How a Nanobody Meets an Acidic Loop on a Plant Disease Resistance Protein

The most distinctive feature of this binding site is a single glutamate on an exposed loop, followed at once by two glycines. The acid carries a negative charge, while the glycines have no side chains, so a binder meets a charged group beside a stretch of bare backbone. The target belongs to the disease resistance protein family and comes from Malvaceae, the mallow family; the chain used here may be only one domain of it. Both the structures and the binding outcomes below were computed from modelled complexes, and nothing was measured.

Target sequence: MRGPNIVVSTLCNKCLKLGLRAFNGKKMVCSAECFPKLDSLTLLGLFYLEEWKVDEGAMPTLRHLEIENCRKLKMLPDGLRFITTLRYLKIERMPMAFQDKLVEGGEDFYKVQHVPSIILPTVYLSYDP

The binder was a nanobody, a single antibody domain that usually reaches its target through three variable loops, CDR1, CDR2 and CDR3. Residues are numbered straight along each chain, not by an antibody scheme.

Starting binder sequence: EVQLVESGGGVVQPGGSLRLSCVASRIDVSGRYNAWYRQTPGNQRDWLATILSSGSTLYADSVKGRFTVSRDNAKNTVYLQMNSLRPEDTALYYCRDISEGYWGQGTLVTVSS

Modelled complex:
């Protein structure tokens, strides 16, 4: 563990929440066949995460993805385009540059254009801009 | 209820210009993602342009250099300036609030001699 917070992660056969200080690395790699039964993934407040790579065949049953307050993450991984089971993507408290890539015409849109429900917030005031 | 109302469509000669307006009510355009689309009969709606929450803009290749999207927050209006119009630009034009998925009713643009 890389900080005072013990864990906000909740693990079950199908659910994983990686919360504050649960991962202190700059690069996270989800290799082929990782998390073969995972339905729901939440990345919450991973303050050091800069790069997330998802290989083809990773998380083959993933349905629900939430990413909140991962301030240094520049873009979604290219490999999300292969996760055709994904039904829901929610983005919260991410940098505007990250969100801008996910709209139609944005450079990351092809990664998620297959997802039926994508939630992007409106602009609002933040204590931590 | 939220409404997006397009106007400014009409008949124009090839090479001409039009400016479309999209007036929003019960939702602010400021700080949101807004876009323009067009549709010809029997086809899916085609994306044309997006104005980002920051005010920066993105364009489809087919209209880049000819069309300009802009936003006037004081008038709660999104614009599409269309220059160098061609017959293939004939379509029903829609504005959309991408942030929450609202659509306007469309305004018809016909480019013909």
């Amino acid at each position: 563990m890389r900080g005072p917070n013990i864990v906000v992660s909740t693990l079950c056969n199908k659910c994983l929440k990686l919360g504050l200080r649960a991962f202190n690395g700059k690069k996270m790699v989800c290799s082929a066949e990782c998390f073969p039964k995972l339905d729901s993934l939440t990345l919450l407040g991973l303050f050091y995460l800069e790069e997330w790579k998802v290989d083809e065949g990773a998380m083959p049953t993933l349905r629900h993805l939430e990413i909140e307050n991962c301030r240094k993450l520049k873009m979604l991984p290219d490999g999300l385009r292969f996760i055709t089971t994904l039904r829901y993507l929610k983005i919260e408290r991410m940098p505007m540059a990250f969100q801008d890539k996910l709209v139609e015409g944005g450079e990351d849109f092809y990664k998620v254009q297959h997802v039926p429900s994508i939630i992007l917030p409106t602009v609002y005031l933040s204590y931590d801009p | 209820e939220v409404q997006l109302v397009e106007s400014g469509g009409g008949v124009v000669q090839p090479g001409g210009s039009l400016r479309l307006s999209c007036v929003a009510s019960r939702i602010d355009v400021s700080g949101r993602y807004n876009a323009w689309y067009r549709q010809t009969p029997g086809n899916q709606r085609d994306w044309l342009a997006t104005i980002l929450s920051s005010g920066s803009t993105l364009y489809a290749d087919s209209v880049k250099g000819r069309f300009t999207v802009s936003r006037d927050n004081a008038k709660n209006t999104v614009y599409l300036q269309m220059n160098s119009l061609r017959p293939e630009d004939t379509a029903l034009y829609y504005c959309r609030d991408i942030s929450e998925g609202y659509w306007g009713q469309g305004t018809l643009v016909t480019v013909s001699s």

The glutamate is the target's E104, with V103 before it and G105 and G106 after it. A helix close by offers M96, Q99 and the acidic D100, and a further stretch runs from I118 to V123, mostly greasy but with a polar T122. In the starting model, three binder residues reached E104 with polar contacts: Y37 by a hydrogen bond, R96 by a salt bridge, and T50, whose side chain hydrogen-bonded to the E104 backbone. The binder's Y33 hydrogen-bonded to Q99 and D100, and its G31 made a backbone-to-backbone hydrogen bond with V123. W47, L52 and L58 added contacts with E104 and G105, with D100, and with G105 respectively. Each trial below altered one binder residue in the best design so far, called the parent.

Trial 1 made the change Y33E in CDR1. The binder bearing Y33E was predicted to stick to the target worse than the parent, which stayed as it was. In the parent, Y33 hydrogen-bonded to the target's Q99 and D100 and lay against D100 and V103. With glutamate there, the model gave no dependable placement, so no new contacts can be read. A likely reason for the loss is charge: glutamate is negative, and so is D100.

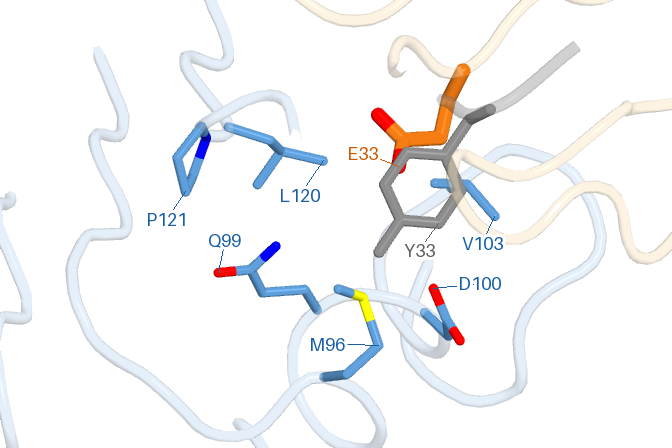
Close-up of Y33E, with the old side chain in gray, the new one in orange and the target's M96, Q99, D100, V103, L120 and P121 in blue. Only one of the repeated predictions is pictured each time, with dashes for its possible hydrogen bonds; only those that persist from model to model count as bonds in the text.

Trial 2 made the change T50K in CDR2. After T50K, the binder was expected to show a loss in affinity relative to the parent, and the change was dropped. T50 is a small polar residue whose side chain hydrogen-bonded to the backbone of the target's E104. Lysine is much longer and positively charged, so one might hope for a salt bridge with E104, but the model settled on no reliable pose that showed one. The loss may reflect size, with a long chain standing where a short one had fitted.

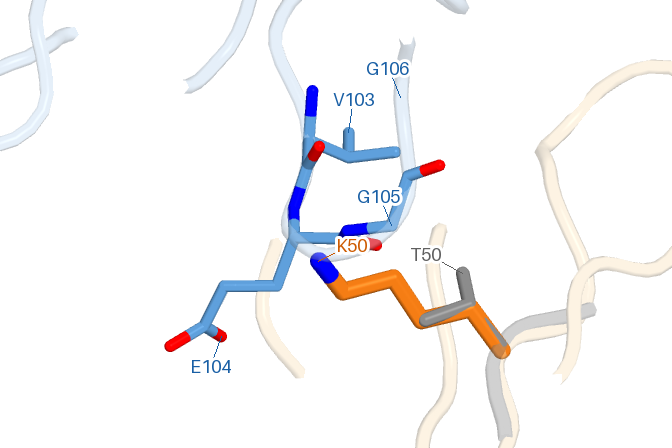
Close-up of T50K, the variant laid onto the earlier design's pose, with the target's V103, E104, G105 and G106.

Trial 3 made the change T50R, at the same CDR2 position. Checked in silico, T50R looked like a binder downgrade, and the parent was kept. Again the parent's threonine had a hydrogen bond to the E104 backbone, and again the variant's placement was too uncertain to show what replaced it. Arginine, like lysine, is long and positive, and the same inference about size covers both. An acid nearby on the target does not by itself make a basic residue welcome.

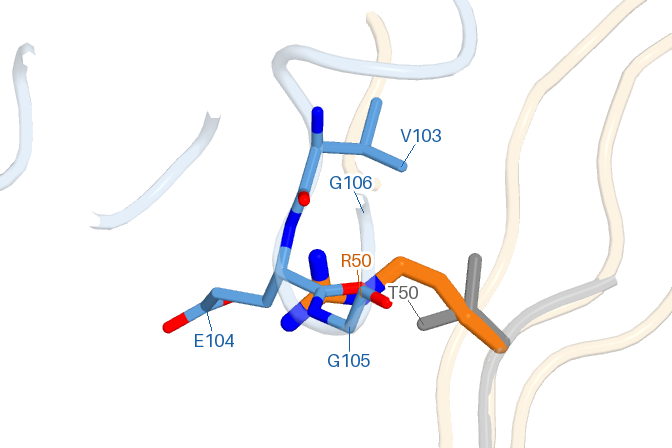
Close-up of T50R, the variant laid onto the earlier design's pose, with the target's V103, E104, G105 and G106.

Trial 4 made the change Y33I in CDR1. The binder bearing Y33I was predicted to stick to the target worse than the parent, which was retained. Isoleucine is greasy and uncharged, so this variant removed the tyrosine's hydrogen-bonding group without adding a negative charge. The model was unsure of its pose as well. The probable cost was the hydrogen bonding to the target's Q99 and D100, which isoleucine's side chain cannot make. Taken with Y33E, this suggests that avoiding charge was not enough at this position.

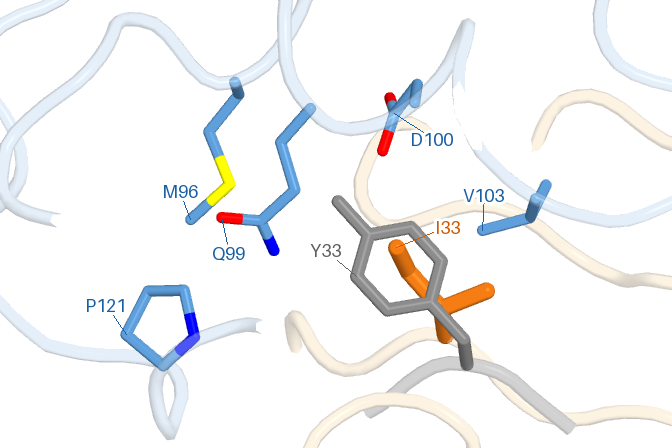
Close-up of Y33I, with the target's M96, Q99, D100, V103 and P121.

Trial 5 made the change S99N in CDR3. After S99N, the binder was expected to show a large gain in affinity over the parent, so the change was carried forward and the design with N99 became the new parent. S99 had made only a glancing contact with the target's T122. N99 formed a backbone-to-backbone hydrogen bond with L120, its side chain hydrogen-bonded to the backbone of L120 and P121, and it rested against L120. Elsewhere, the binder's R32 gained a hydrogen bond and close contact with T122, and I98 came up against V103, while Y37 lost its close contact with E104. The gain plausibly came from asparagine's amide, a longer polar group than serine's hydroxyl and well suited to bonding with exposed backbone.

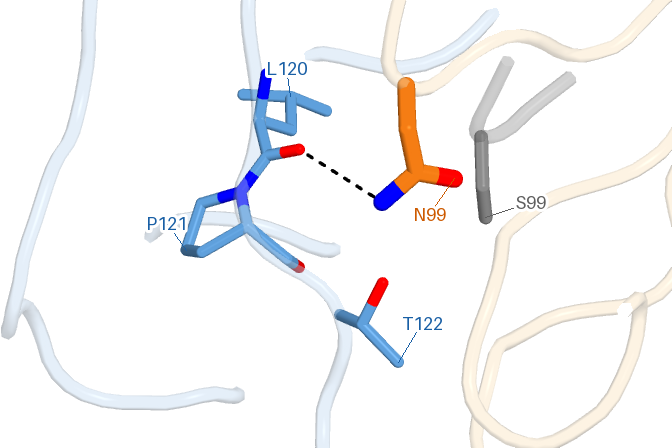
Close-up of S99N, with the target's L120, P121 and T122.

Trial 6 made the change G31V in CDR1. Checked in silico, G31V looked like a binder downgrade, and the parent with N99 stayed in place. The backbone hydrogen bond between position 31 and the target's V123 survived, and V31 also touched T122, V123 and Y124. T50 gained a contact with V103, but R32 lost its hydrogen bond to T122. More contact did not mean a better prediction. Glycine has no side chain, and the added bulk of valine may have been unwelcome in so close a spot.

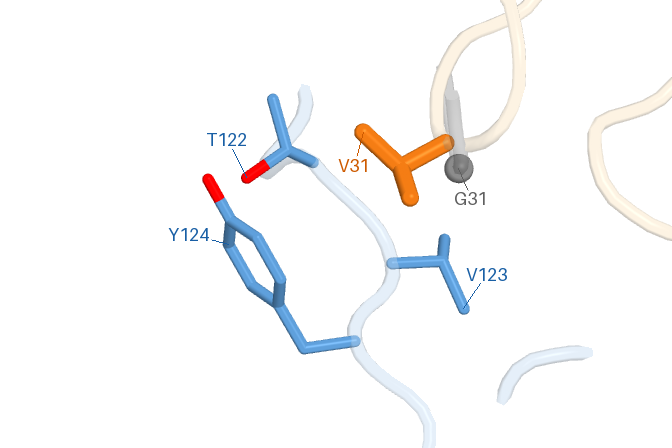
Close-up of G31V, with the target's T122, V123 and Y124.

Trial 7 made the change E100T in CDR3. The binder bearing E100T was predicted to stick to the target worse than the parent, and the change was not kept. E100 had no steady contact with the target, and T100 only grazed T122. The differences lay elsewhere: G31 lost its backbone hydrogen bond with V123, and R32 lost both its hydrogen bond and its close contact with T122. Those losses could account for the result, though the contacts do not show how residue 100 influenced them. A residue that does not touch the target can still matter to the ones that do.

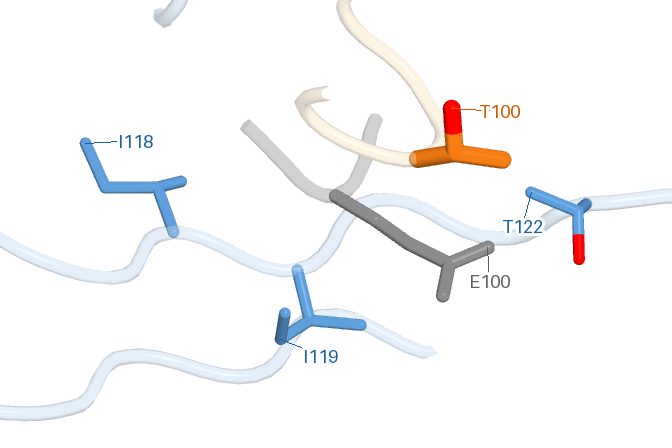
Close-up of E100T, with the target's I118, I119 and T122.

Trial 8 made the change N99F in CDR3. After N99F, the binder was expected to show a large loss in affinity relative to the parent, which kept its asparagine. N99 had bonded to the L120 and P121 backbone through its side chain and to L120 through its own backbone. The model found no trustworthy placement for the phenylalanine. Its ring is large and greasy and cannot form ordinary hydrogen bonds of the kind the amide made, which is the likeliest reason for the drop. The target's L120 is greasy too, yet that did not rescue the variant.

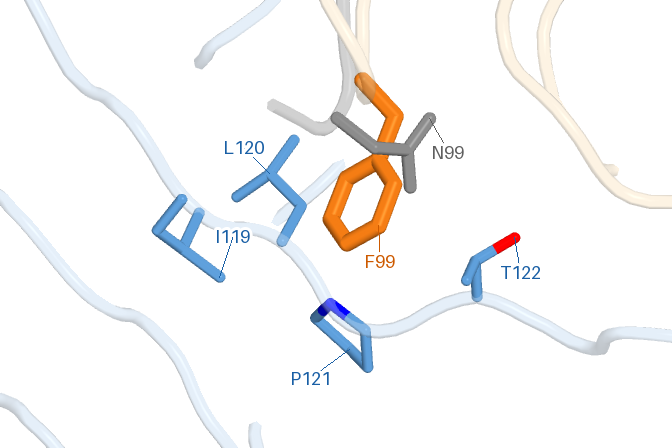
Close-up of N99F, with the target's I119, L120, P121 and T122.

Trial 9 made the change S53A in CDR2. Checked in silico, S53A looked like a binder upgrade, a plain one, and it was carried forward; the parent now had both N99 and A53. Both serine and alanine rested against the target's V123, and no other contact changed. The contact record therefore does not explain the gain directly. One inference is that serine's hydroxyl, which had no hydrogen bond to the target in the model, was poorly matched to greasy V123, and that alanine, small and nonpolar, suited it better.

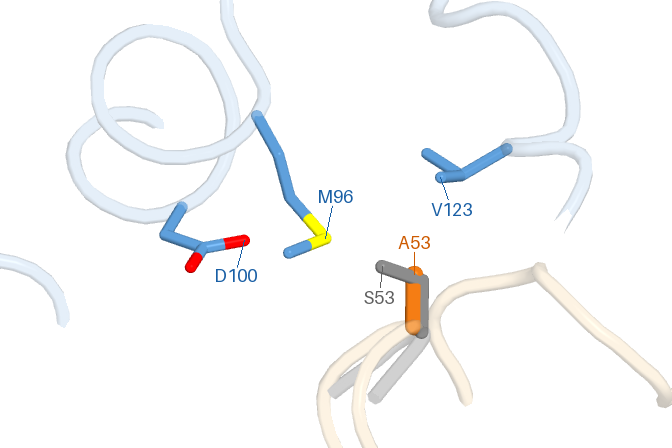
Close-up of S53A, with the target's M96, D100 and V123.

Trial 10 made the change Y33E again, now in the newer parent. The binder bearing Y33E was predicted to stick to the target far worse than the parent, so tyrosine stayed. By this stage Y33 had a wider role: it still hydrogen-bonded to Q99 and D100, and it lay against Q99, D100, V103 and L120. The glutamate variant again had no dependable pose. As before, negative charge near the target's D100 is a reasonable suspect, and the tyrosine now had more contacts to lose.

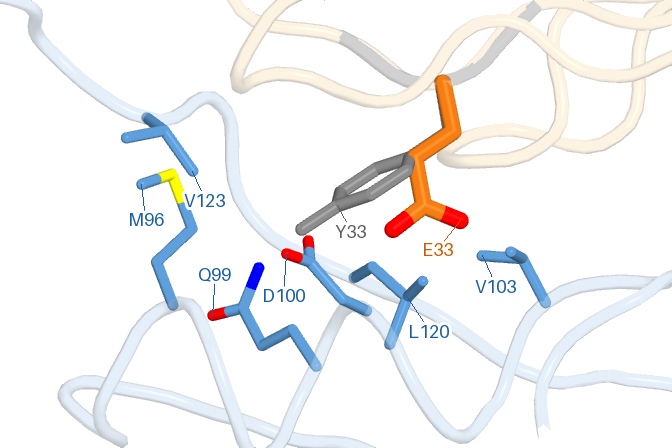
Close-up of Y33E, the variant laid onto the earlier design's pose, with the target's M96, Q99, D100, V103, L120 and V123.

Trial 11 made the change G31A in CDR1. After G31A, the binder was expected to show a large loss in affinity relative to the parent, which was left unchanged. Alanine adds only one methyl group to glycine. The backbone hydrogen bond with the target's V123 remained, and A31 also touched V123, with nothing listed as lost. These contacts do not explain so large a drop. Together with G31V, the result is consistent with a position that tolerates little or no side chain.

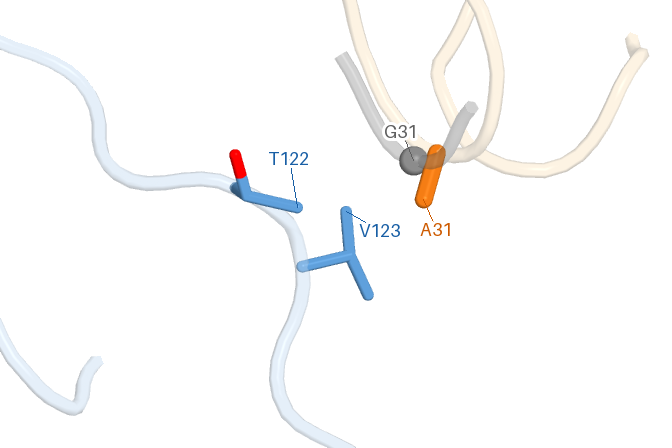
Close-up of G31A, with the target's T122 and V123.

Trial 12 made the change N99S in CDR3, putting back the serine of the starting design. Checked in silico, N99S looked like a severe binder downgrade, and N99 was kept. The backbone hydrogen bond with the target's L120 survived, but the side-chain hydrogen bonds to the L120 and P121 backbone disappeared, as did the close contact with L120. Serine is polar but shorter, so it probably could not replace what the amide supplied. This comparison points to the side chain of N99, beyond its backbone, as important to the prediction.

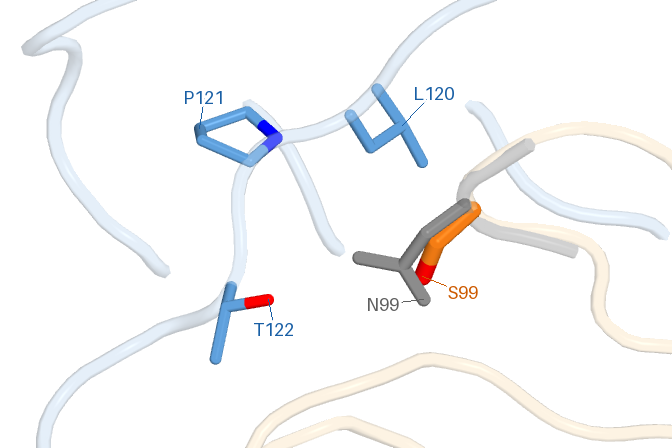
Close-up of N99S, with the target's L120, P121 and T122.

Trial 13 made the change L58I in CDR2. The binder bearing L58I was predicted to stick to the target about as well as the parent, and the change was not carried forward. Both residues rested against the target's G105. Leucine and isoleucine are equally large and similarly greasy, which fits the near tie. Y33 lost its hydrogen bond to Q99 in this model, yet the overall prediction hardly moved, a caution against reading too much into any single contact.

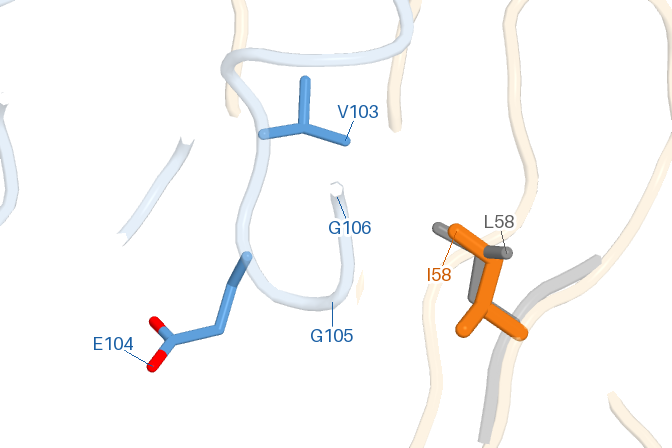
Close-up of L58I, with the target's V103, E104, G105 and G106.

Trial 14 made the change A53F in CDR2. After A53F, the binder was expected to show a large loss in affinity relative to the parent, and alanine stayed. A53 had touched the target's V123; F53 touched both V123 and M96. In the same model, the neighbouring S54 lost its contact with M96. Phenylalanine is nonpolar, as alanine is, so polarity cannot be the problem. Size is the likelier one, with the large ring perhaps displacing its neighbour.

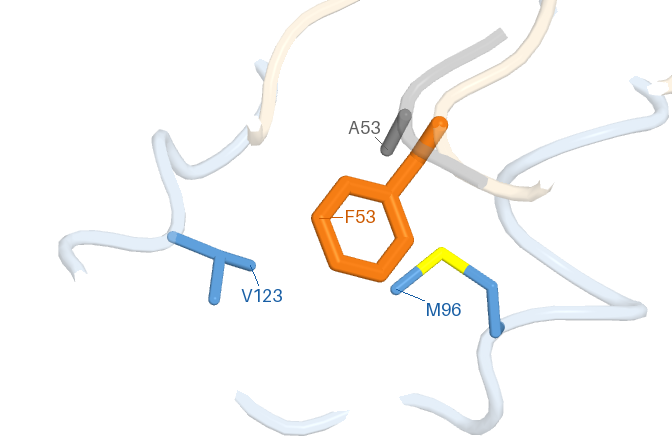
Close-up of A53F, with the target's M96 and V123.

Trial 15 made the change L52K in CDR2. Checked in silico, L52K looked like a marked binder downgrade, and the parent kept L52. Both leucine and lysine lay against the target's D100. Lysine is positive and D100 negative, but the model showed no salt bridge between them. Y33 also lost its hydrogen bond to Q99, and S54 its contact with M96. The likely fault was swapping a compact greasy side chain for a long charged one without gaining a charge pair in return.

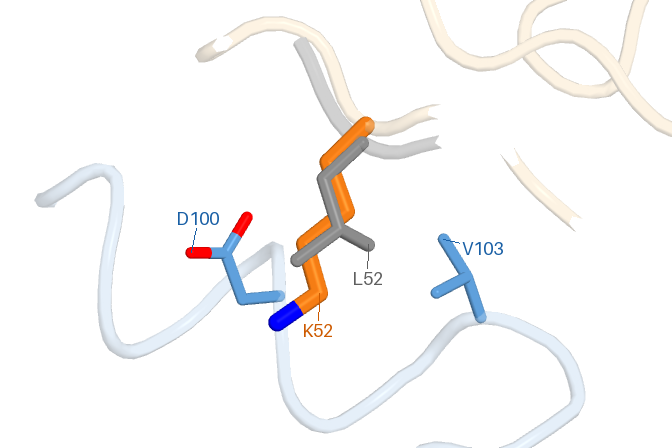
Close-up of L52K, with the target's D100 and V103.

Trial 16 made the change L52M, at the same CDR2 position. The binder bearing L52M was predicted to stick to the target worse than the parent, which again held its place. Methionine is uncharged and greasy, and it touched D100 just as leucine had, with no other contact changed. The contacts therefore offer no explanation. Charge cannot be the whole story at position 52; methionine's longer, unbranched chain may simply have fitted less well than leucine's compact one.

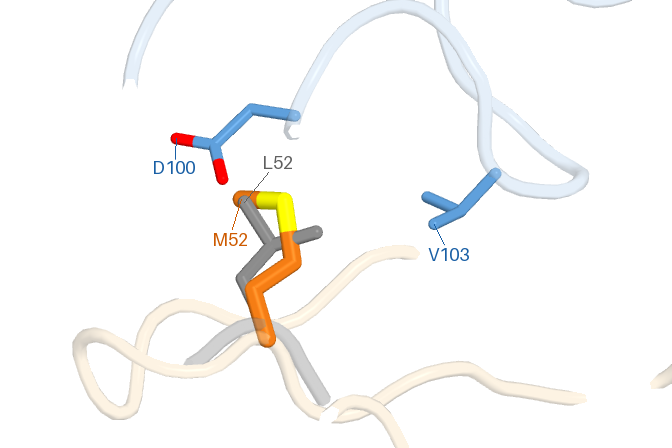
Close-up of L52M, with the target's D100 and V103.

Trial 17 made the change I98L in CDR3. After I98L, the binder was expected to show a plain gain in affinity over the parent, so the change was carried forward and the parent now had N99, A53 and L98. Both isoleucine and leucine rested against the target's V103. The one listed difference was that Y37 regained its close contact with E104. The two side chains have the same size and nearly the same greasiness, so the gain probably turned on shape, with the Y37 contact a possible contributor.

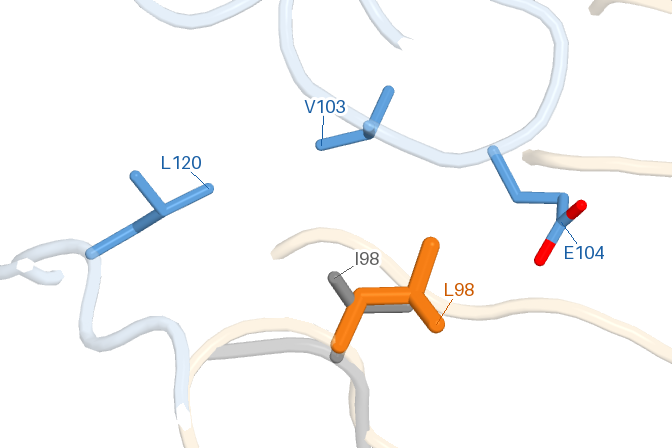
Close-up of I98L, with the target's V103, E104 and L120.

Trial 18 made the change G31A once more, in the parent with L98. Checked in silico, G31A looked like a binder downgrade, and glycine was kept. As before, the backbone hydrogen bond with the target's V123 held and A31 touched V123. This time S54 lost its contact with M96, which may have contributed, but that loss was absent when the same change was tried earlier. The steadier inference is that even a small side chain was unwelcome at position 31.

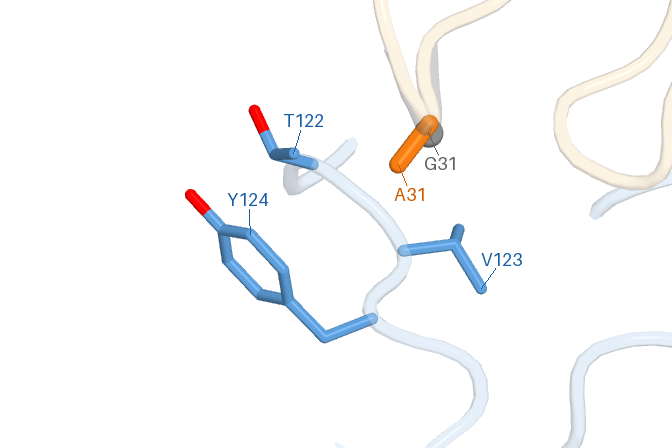
Close-up of G31A, with the target's T122, V123 and Y124.

The best design of the run was therefore the one with S99N, S53A and I98L, and it was predicted to bind far better than the starting design.

Final binder sequence: EVQLVESGGGVVQPGGSLRLSCVASRIDVSGRYNAWYRQTPGNQRDWLATILASGSTLYADSVKGRFTVSRDNAKNTVYLQMNSLRPEDTALYYCRDLNEGYWGQGTLVTVSS

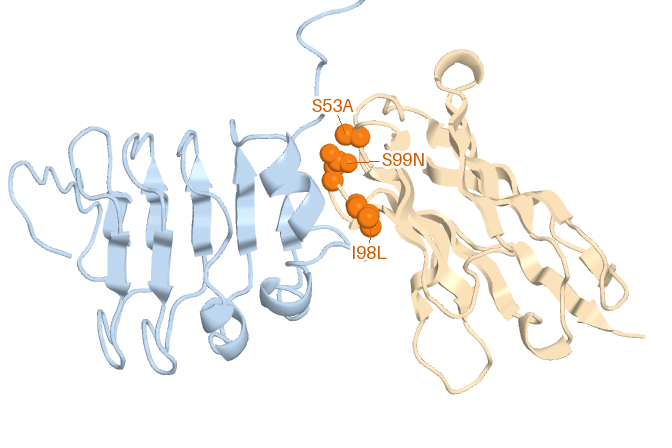
The whole final complex, with the target in pale blue, the binder in pale orange and the side chains that differ from the start as orange spheres.

What does this target want from a binder? The predictions most clearly favor an asparagine at position 99, whose side chain can hydrogen-bond to the exposed backbone of the target's L120 and P121; serine was too little and phenylalanine the wrong kind of group. They favor tyrosine at 33, which combines hydrogen bonds to Q99 and D100 with a broad aromatic surface. Neither a negative nor a purely greasy replacement served. Threonine at 50 appears valuable for its hydrogen bond to the E104 backbone.

Around these polar anchors, the predictions favor modest, well-fitted side chains. Position 53 did best with small, nonpolar alanine against V123, position 52 with leucine beside D100, and position 98 with leucine against V103. Position 58 accepted leucine or isoleucine over G105. Position 31 is best left as glycine, beside V123. E100 is worth keeping too, though only one replacement was tried and its role is unclear.

The things to avoid follow from the same trials: a negative charge near D100, long basic side chains at 50 or 52 placed in the hope of pairing with a nearby acid, and added bulk at 31 or 53. Extra contact was no guarantee of a better prediction, since G31V and A53F both touched more of the target and still fell behind. On this site, the predictions reward matching the exposed backbone and keeping a close fit more than they reward sheer size or charge.